Minibinder variants against a DinB-like domain-containing protein

A methionine on a target loop, its greasy side chain lying between helices of the binder, was the most distinctive residue of this site on a DinB-like domain-containing protein from Bacillales. None of the 87-residue binders described here was ever made or assayed, and all structures and binding effects are predictions.

Target sequence: MKLSVNDQLIETRNQLLNEINSLTIEDLNRKLDDSTWSVSQICHHLFLTERVFTQSVVYGLKQGHPRKADPKTIHLAADRTQKANAPDMVVPGDVPLSFDQIVELLDESRAILFEVLDRIEDKSLLSERSVKHPLFGHLPLNQWIDLVYLHEQRHIEQIKEIKAQLK

Starting binder: SITAKEAVENDADFLISIFKFNGADPKFAEKLIKLVKENDFTDDDLNELGKKKIKEASADFKLSVAILLFFFFLYLILEAHRDEEQQ

This is the structural model for those sequences.
């Protein structure tokens, strides 16, 4: 049985929080070297990108020049580094965050995403409209939504790798 | 393709709505639109302007996120019109 997009979003977020809820504030903010993000920076990046993905859906629902696009192979996003393709603006800040601050950010971006999804009166628009993604080209709106949990899943694996090296 | 001035003129209501939707004062969007309209910004200029405005607003988290989204979508609008020319 395949999970709904809402179930995927919720399950993925629970997995993220389970990975980080036992980390001390020191370990949350530890950088393994100058070129890698800390766990807290990864979570900040997840917040920023969820806001971008949510607003991309809003843009596609409001813009009066719709373009239908074929689905793309977005599952490949879980296997690749994206730093070269992301705008500098989604690079996380350097301010240390506590677990409670991380949860507050992630709850805010998730609440806004669910509010947008709940207000969609005509769900057929999610497959009928697209917005250009820097990596995938013209991407159907339903795939912008799927990217939220797929992108988060890739970073959960990154967090697991960092945790293994904190010992 | 279109200029950044044309983009903010054509999509002003959407760009302003980004601020309202994200709980930020829409008057900041109006100021950014005016700034872009009054200058001949290149893509590199817009990237640097966005980073500067985000840094200036860093103490106001909702404002800084709204500014980030403003410049990201301005970039997407400009790119969308580049694709239309190739058709």
């Amino acid at each position: 049985m395949k999970l709904s997009v809402n179930d995927q979003l919720i399950e993925t977020r629970n997995q993220l929080l389970n990975e980080i809820n036992s980390l001390t504030i020191e370990d949350l903010n530890r950088k393994l070297d100058d070129s890698t993000w800390s766990v807290s920076q990864i979570c900040h990046h997840l917040f920023l990108t969820e806001r971008v993905f949510t607003q991309s859906v809003v843009y596609g629902l409001k813009q009066g020049h719709p373009r239908k696009a074929d689905p793309k192979t977005i599952h490949l996003a879980a296997d690749r580094t994206q730093k070269a393709n992301a705008p500098d603006m989604v690079v996380p800040g350097d301010v240390p965050l506590s677990f409670d601050q991380i949860v507050e950010l992630l709850d805010e971006s998730r609440a806004i995403l669910f509010e947008v999804l709940d207000r969609i009166e005509d769900k057929s628009l999610l497959s009928e409209r697209s917005v250009k993604h820097p990596l995938f080209g013209h991407l159907p709106l339903n795939q912008w939504i799927d990217l939220v949990y797929l992108h988060e899943q890739r970073h959960i694996e990154q967090i697991k790798e960092i945790k293994a090296q904190l010992k | 393709s279109i200029t950044a001035k044309e983009a903010v003129e054509n999509d002003a209501d959407f760009l302003i709505s980004i601020f309202k939707f994200n709980g930020a004062d829409p008057k900041f969007a109006e100021k950014l639109i005016k700034l872009v309209k009054e200058n001949d910004f290149t893509d590199d200029d817009l990237n640097e302007l966005g980073k500067k405005k985000i840094k200036e607003a860093s103490a106001d988290f909702k404002l800084s996120v709204a500014i980030l989204l403003f410049f990201f979508f301005l970039y997407l609008i400009l790119e969308a019109h580049r694709d239309e020319e190739q058709q």

Helix 4 of the binder supplied most of the starting interface, running from target Phe47 and Leu105, past Val52, Gln55 and Tyr59, to Lys132 and His138 on the target's strands. Helix 1 lay against target Gln55, Tyr59 and Ile112, and helix 3 met the loop carrying Asp88 and that methionine, Met89. Each candidate was built from and compared with the best design so far, called the parent sequence. All swaps were in the binder.

The first candidate was Phe21Trp/Glu84Ala. Phe21, on helix 1, rested against target Val58 and Ile112, while Glu84, on helix 4, had no lasting contact. Predicted binding was essentially unchanged, and the parent sequence stayed. The tryptophan kept Ile112 and exchanged Val58 for target Thr54, Gln55 and Val116, so this patch seemed to accept a larger ring without rewarding it.

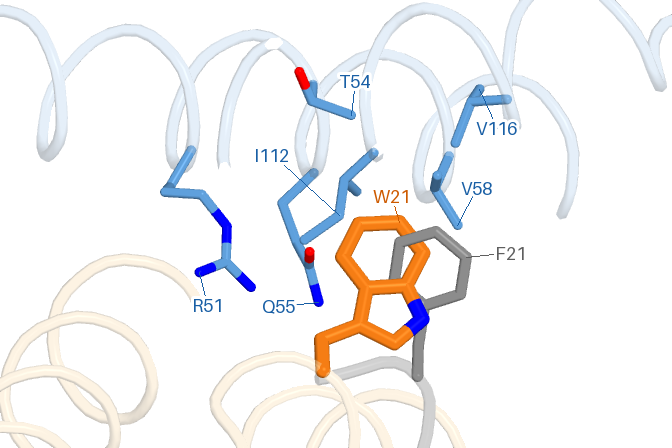
Phe21Trp near target Thr54, Gln55, Val58, Ile112 and Val116, with the old side chain gray, the new one orange and target residues blue. These views use one predicted model apiece and draw its polar contacts as dashes; the text goes by what most predictions agree on, which may be fewer bonds.

Lys51Asn/Leu69Gln replaced a helix 3 lysine paired with target Asp88 and a helix 4 leucine lying on Val52 and Gln55. Predicted binding was weaker, and the pair was dropped. The binder could not be placed reliably, so any reason is tentative: a lost salt bridge, a polar amide against a hydrophobic valine, or both.

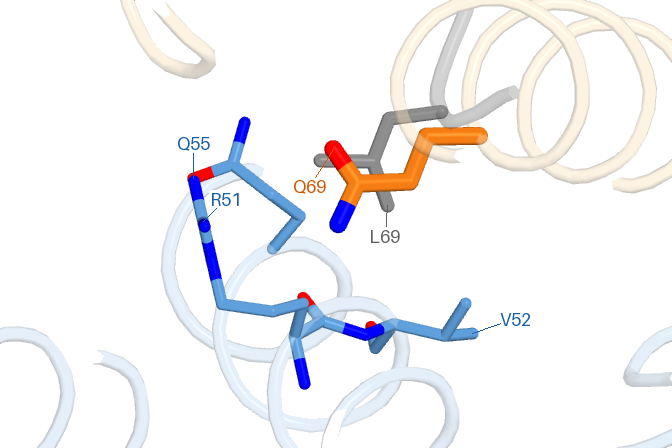
Leu69Gln with target Arg51, Val52 and Gln55.

Phe14Tyr/Phe61Arg changed a ring on helix 1 that touched target Tyr59 and a ring on helix 4 that touched Phe47 and Leu105. Predicted binding was much stronger, and this became the parent sequence. Tyr14 added a hydrogen bond to target Gln55. Arg61 kept both hydrophobic neighbors and formed a salt bridge with target Glu108. Arginine can suit such a border, since its long stem covers nonpolar surface while its tip reaches an acid.

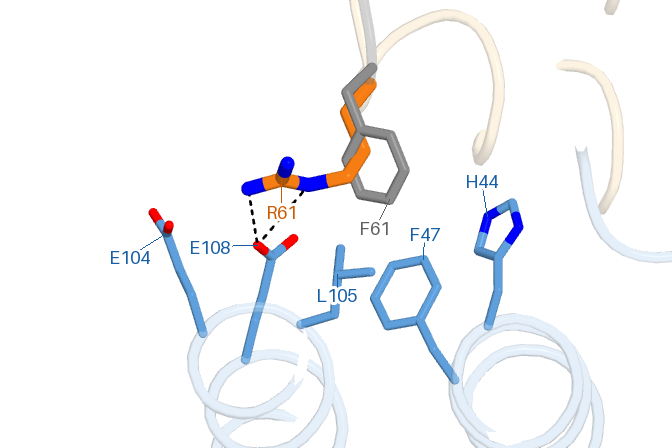
Phe61Arg among target Phe47, Glu104, Leu105 and Glu108.

Tyr14Phe took the hydroxyl back off the residue that bonded to target Gln55 and leaned on Tyr59. Predicted binding was about the same, and the parent sequence kept Tyr14. Phenylalanine held Tyr59 without the hydrogen bond, which pointed to Arg61 as the main source of the preceding gain.

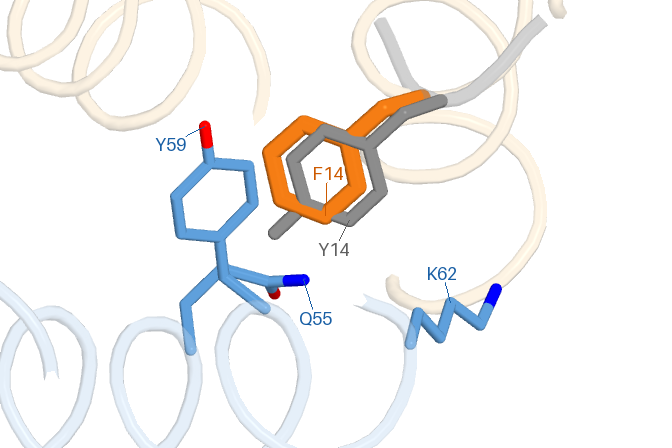
Tyr14Phe beside target Gln55, Tyr59 and Lys62.

Gly50Asn/Arg61Leu altered a helix 3 glycine that grazed target Met89, along with the arginine spanning Phe47, Leu105 and Glu108. The pair was predicted to weaken binding greatly and was not kept. Leucine preserved the hydrophobic contacts but could not pair with Glu108, a likely cost. Asn50 stayed marginal, while binder Asn22 lost its bond to target Gln55 and binder Phe71 left Met89.

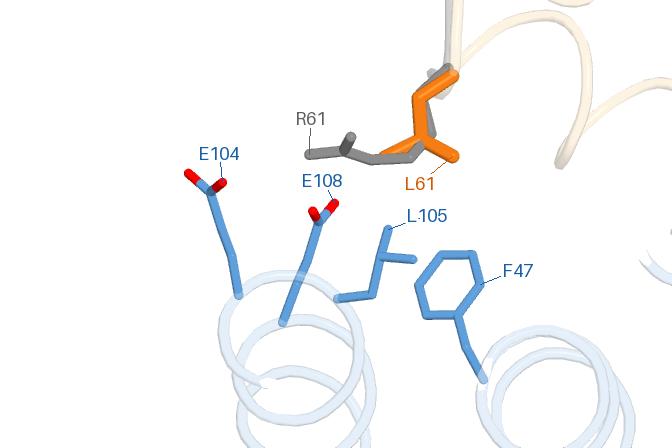
Arg61Leu with target Phe47, Leu105 and Glu108.

In Asn22Tyr/Phe72Glu, the helix 1 asparagine had hydrogen-bonded to target Arg51 and Gln55, and the helix 4 phenylalanine had covered Val52 and Pro87. Predicted binding was sharply reduced, and the parent sequence stood. No trustworthy arrangement of the complex emerged. A carboxylate on nonpolar surface could have been responsible, as could a bulky ring replacing a small amide.

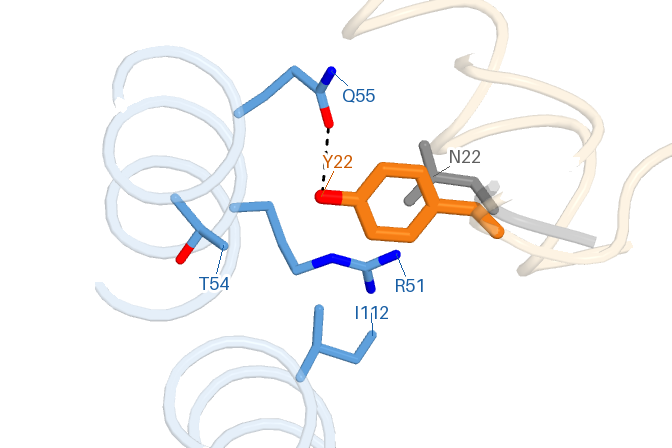
Asn22Tyr near target Arg51, Thr54, Gln55 and Ile112.

Arg61Asp/Asp83Gln involved both ends of helix 4: the arginine paired with target Glu108, and an aspartate that formed a salt bridge with Lys132 and a hydrogen bond with His138. Predicted binding was far weaker, and neither swap was retained. Asp61 made no stable contact, plausibly being too short for the hydrophobic patch and repelled by the target's nearby glutamates. Gln83 still touched Lys132 but lost both polar links.

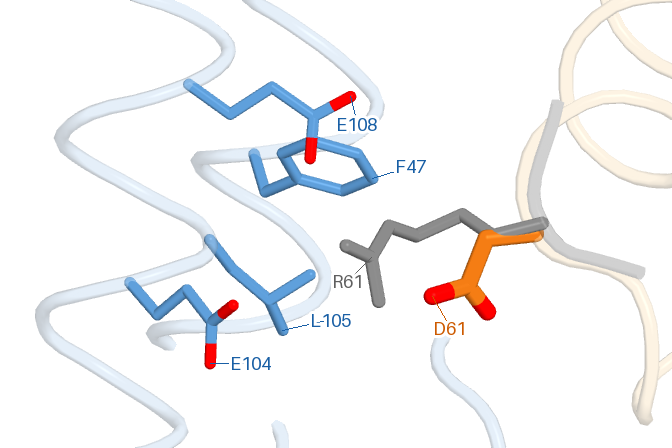
Arg61Asp with target Phe47, Glu104, Leu105 and Glu108.

Arg61Val/Gln87Tyr changed the same arginine and the binder's last residue, which only brushed target Arg67. Predicted binding was greatly reduced, and the candidate was set aside. Valine reached target Phe47 but neither Leu105 nor Glu108, and Tyr87 found no regular partner. The shortening at position 61 seemed the likelier cause.

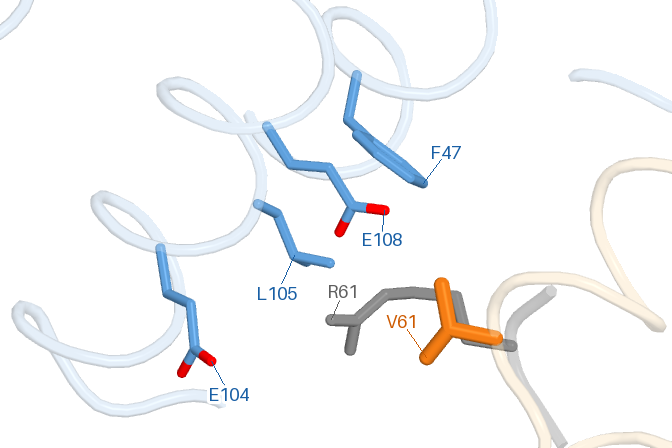
Arg61Val beside target Phe47, Leu105 and Glu108.

Arg61Met/Asp83Trp again replaced the partners of target Glu108 and Lys132. The pair was predicted to weaken binding and was discarded. Methionine lay on target Phe47 and Leu105, and tryptophan spread over Arg67, Lys132, Gly137 and His138. That packing may have offset part of the cost of giving up the salt bridges.

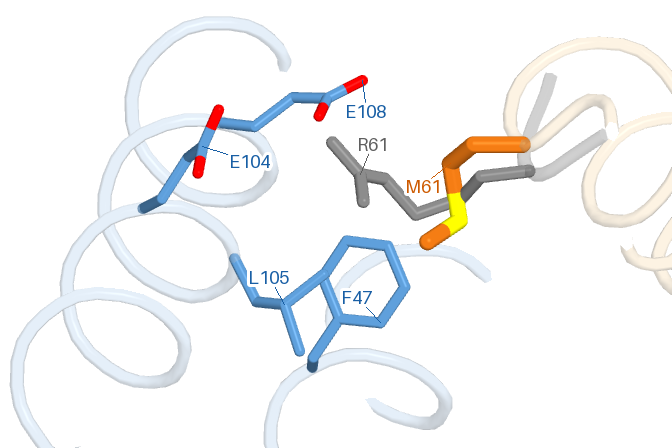
Arg61Met near target Phe47, Leu105 and Glu108.

Leu76Lys/Glu79Tyr changed two helix 4 residues facing the target's strands, a leucine in faint contact with Val131 and Lys132 and a glutamate paired with Lys132. Predicted binding was reduced, and the parent sequence was retained. Lys76 rested on target Val131 and hydrogen-bonded to the backbone of Lys132, while Tyr79 made no persistent contact. The new contacts probably did not repay the loss of a salt bridge and the arrival of a positive charge beside a target lysine.

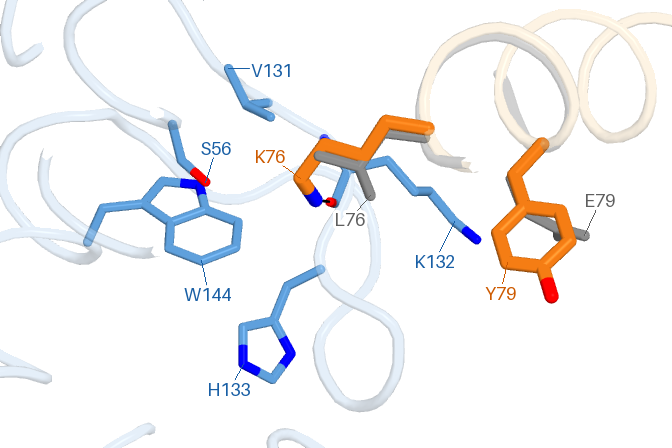
Leu76Lys/Glu79Tyr with target Ser56, Val131, Lys132 and Trp144.

Arg61Val/Asp83Tyr put a branched side chain in place of the arginine paired with target Glu108, and a phenol in place of the aspartate linked to Lys132 and His138. Predicted binding was much weaker, leaving the parent sequence in place. Val61 touched only target Phe47, and Tyr83 only Lys132. Each of these replacements of Arg61 had lost the link to Glu108 and fared worse, which suggested that the charge mattered, although each came with a second swap.

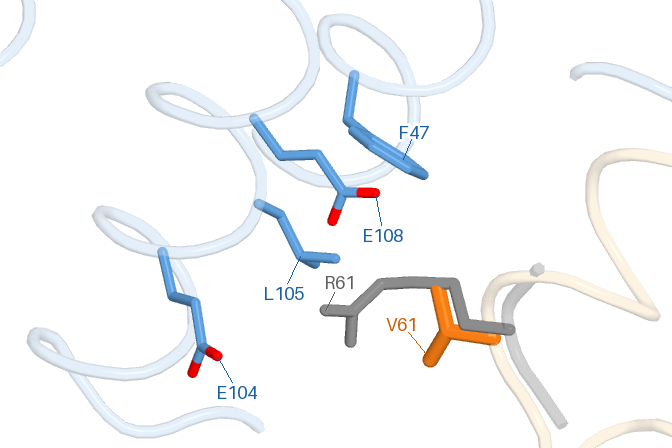
Arg61Val among target Phe47, Glu104, Leu105 and Glu108.

Phe72Tyr/Ala80Glu added a hydroxyl to the ring covering target Val52 and Pro87 and replaced a helix 4 alanine that had no regular partner. Predicted binding was improved, and both swaps entered the parent sequence. Tyr72 stayed on Val52, Glu80 came just within reach of target Lys132 and His138, and binder Leu76 settled against target Tyr59 and Lys132. An extra acid near the lysine or a small shift of the helix may have helped, but the contacts did not show which swap was responsible.

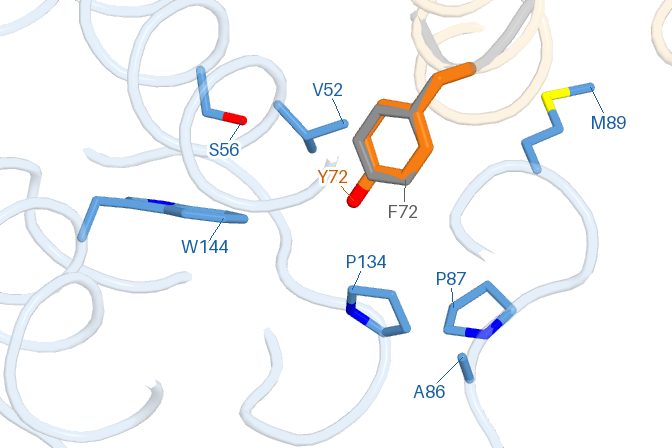
Phe72Tyr near target Val52, Ser56, Pro87 and Met89.

Phe71Leu shrank a helix 4 side chain that lay against target Met89. Predicted binding was effectively unchanged, and Phe71 was kept. Leucine met the same methionine, so the position appeared to be served as well by an aliphatic side chain as by a ring.

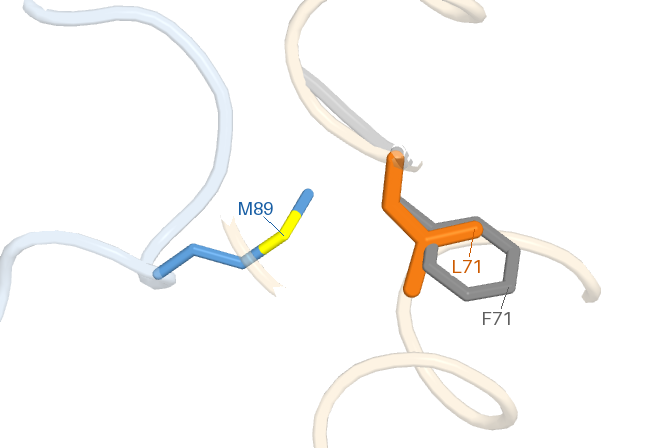
Phe71Leu beside target Met89.

Glu79Arg/Glu80Tyr replaced two adjacent acids, the first paired with target Lys132 and the second skimming Lys132 and His138. Predicted binding was weaker, and neither swap was carried forward. Arg79 had no lasting contact, Tyr80 leaned on Lys132, and binder Leu76 came away from target Tyr59 and Lys132. As with the earlier swap at position 79, the result suggested that the target lysine preferred negative charge opposite it.

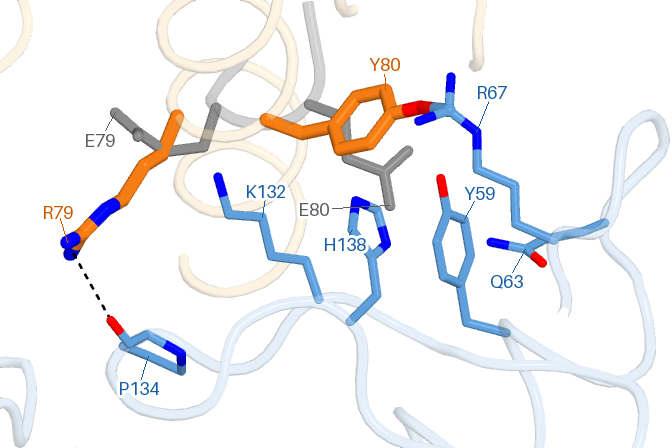
Glu79Arg/Glu80Tyr with target Tyr59, Arg67, Lys132 and His138.

Phe73Ser put a small polar residue in the middle of helix 4, where a ring had lain across target Gln55, Ser56 and Tyr59. The swap was predicted to strengthen binding greatly, and it joined the parent sequence. Serine itself hardly reached Gln55, but the interface shifted around it. Binder Asp11 formed a salt bridge with target Lys62, binder Tyr14 rested on that same lysine, and binder Lys51 drew against target Asp88. A few contacts lapsed, including those of binder Val65 with target Arg51 and binder Leu76 with target Lys132. One reading was that the ring had acted as a wedge, and that removing it let the binder seat better.

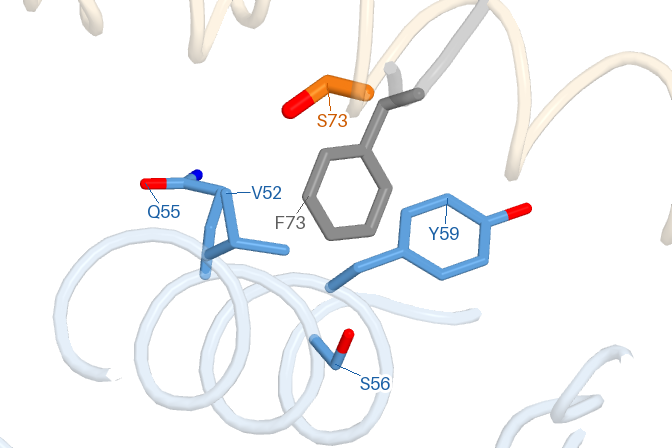
Phe73Ser among target Val52, Gln55, Ser56 and Tyr59.

Gln87Trp enlarged the binder's terminal residue, which had only grazed target Arg67. Predicted binding was much the same, so the parent sequence stayed. Like the tyrosine tried there earlier, tryptophan found no stable contact, probably because the chain end lay at the fringe of the interface.

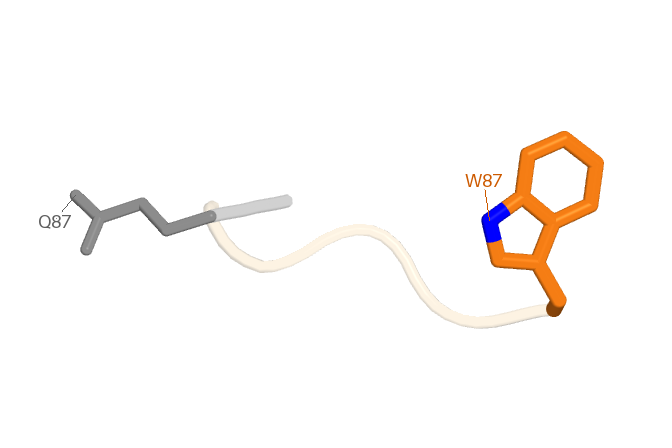
Gln87Trp, with the old binder laid onto the new pose and no target residue near enough to draw.

Leu68Phe/Tyr72Phe changed a helix 4 leucine lying on target Leu48, Val52 and Met89, along with the tyrosine one turn away. In this parent sequence, Tyr72 touched target Val52, Gln55, Ser56 and Pro87 and hydrogen-bonded to Ser56. Predicted binding was reduced, and the pair was dropped. Phe68 kept the leucine's neighbors and added target Val90, while Phe72 touched only Val52 and Met89. Binder Arg61 left target Phe47, although binder Ile18 gained target Gln55 and binder Glu80 bonded to the backbone of Lys132. The lost bond to Ser56 and crowding by the larger residue at position 68 were both plausible causes.

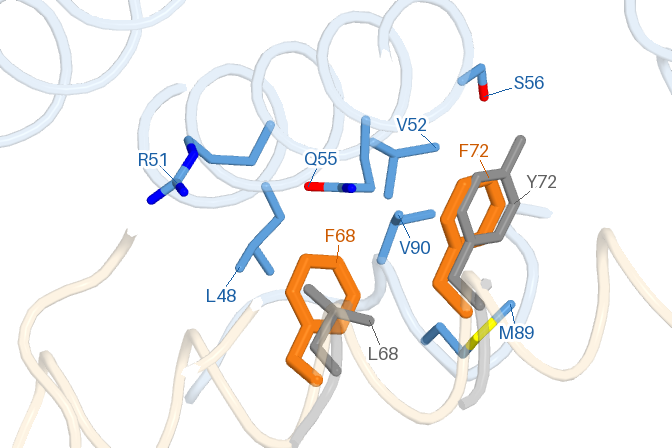
Leu68Phe/Tyr72Phe near target Leu48, Val52, Ser56, Met89 and Val90.

Gly50Asn, this time alone, gave a side chain to the helix 3 glycine at the edge of target Met89. Predicted binding was about the same, and the glycine was kept. Asn50 also only brushed the methionine. Binder Tyr72 moved onto Met89 as binder Ile54 and Phe71 left it, and binder Leu68 lost target Leu48. Although the parent sequence had changed in between, this suggested that Arg61Leu accounted for most of the loss when the two swaps were paired.

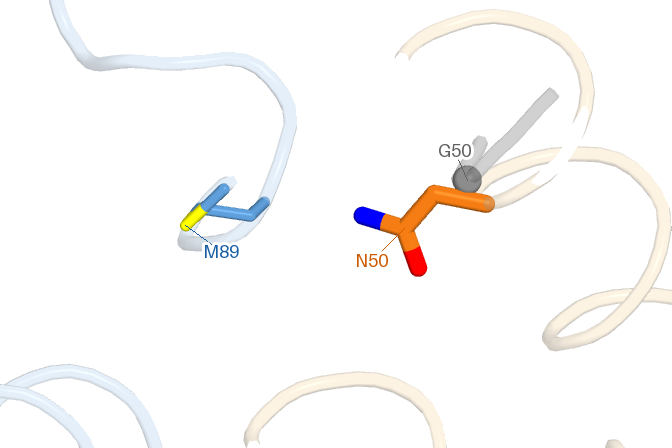
Gly50Asn beside target Met89.

The best design overall was the one produced by Phe73Ser, which differed from the starting binder by Phe14Tyr/Phe61Arg/Phe72Tyr/Phe73Ser/Ala80Glu. Its predicted binding was far stronger than that of the start, and its interface was modelled with confidence.

Final binder: SITAKEAVENDADYLISIFKFNGADPKFAEKLIKLVKENDFTDDDLNELGKKKIKEASADRKLSVAILLFFYSLYLILEEHRDEEQQ

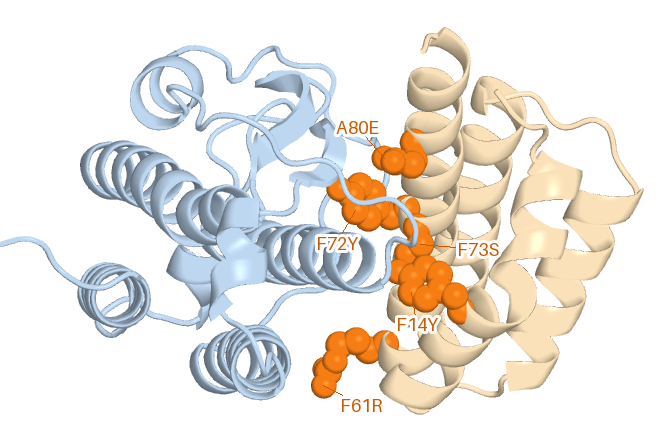
The whole final complex, with the target pale blue, the binder pale orange and the side chains that differ from the start as orange spheres.

Against this target, the predictions favored a long helix with a hydrophobic middle and a matched charge at each end. At one end, binder position 61 did best as arginine, covering target Phe47 and Leu105 while pairing with Glu108. At the other, acids at 79 and 83 held target Lys132, with Asp83 also bonding to His138. Between them, binder Val65, Leu68 and Leu69 covered the target helix around Phe47, Leu48 and Val52, and a tyrosine at 72 combined packing with a hydrogen bond to target Ser56. Position 73 did far better as a small serine than as phenylalanine, leaving target Tyr59 to binder Tyr14, Leu76 and Ile77. Nonpolar side chains at 54, 68 and 71 surrounded target Met89, and binder Asp11, Asn22 and Lys51 supplied polar partners for target Lys62, Arg51 and Asp88, respectively.

The swaps tried at positions 14, 21, 50, 71, 84 and 87 appeared to matter little. The predictions disfavored uncharged or acidic residues at 61, removal of the acids facing target Lys132, and a bulky ring at 73. They also went against candidates with glutamine at 69, glutamate at 72, or rings at 22 or 68, although each of those was seen only alongside another swap.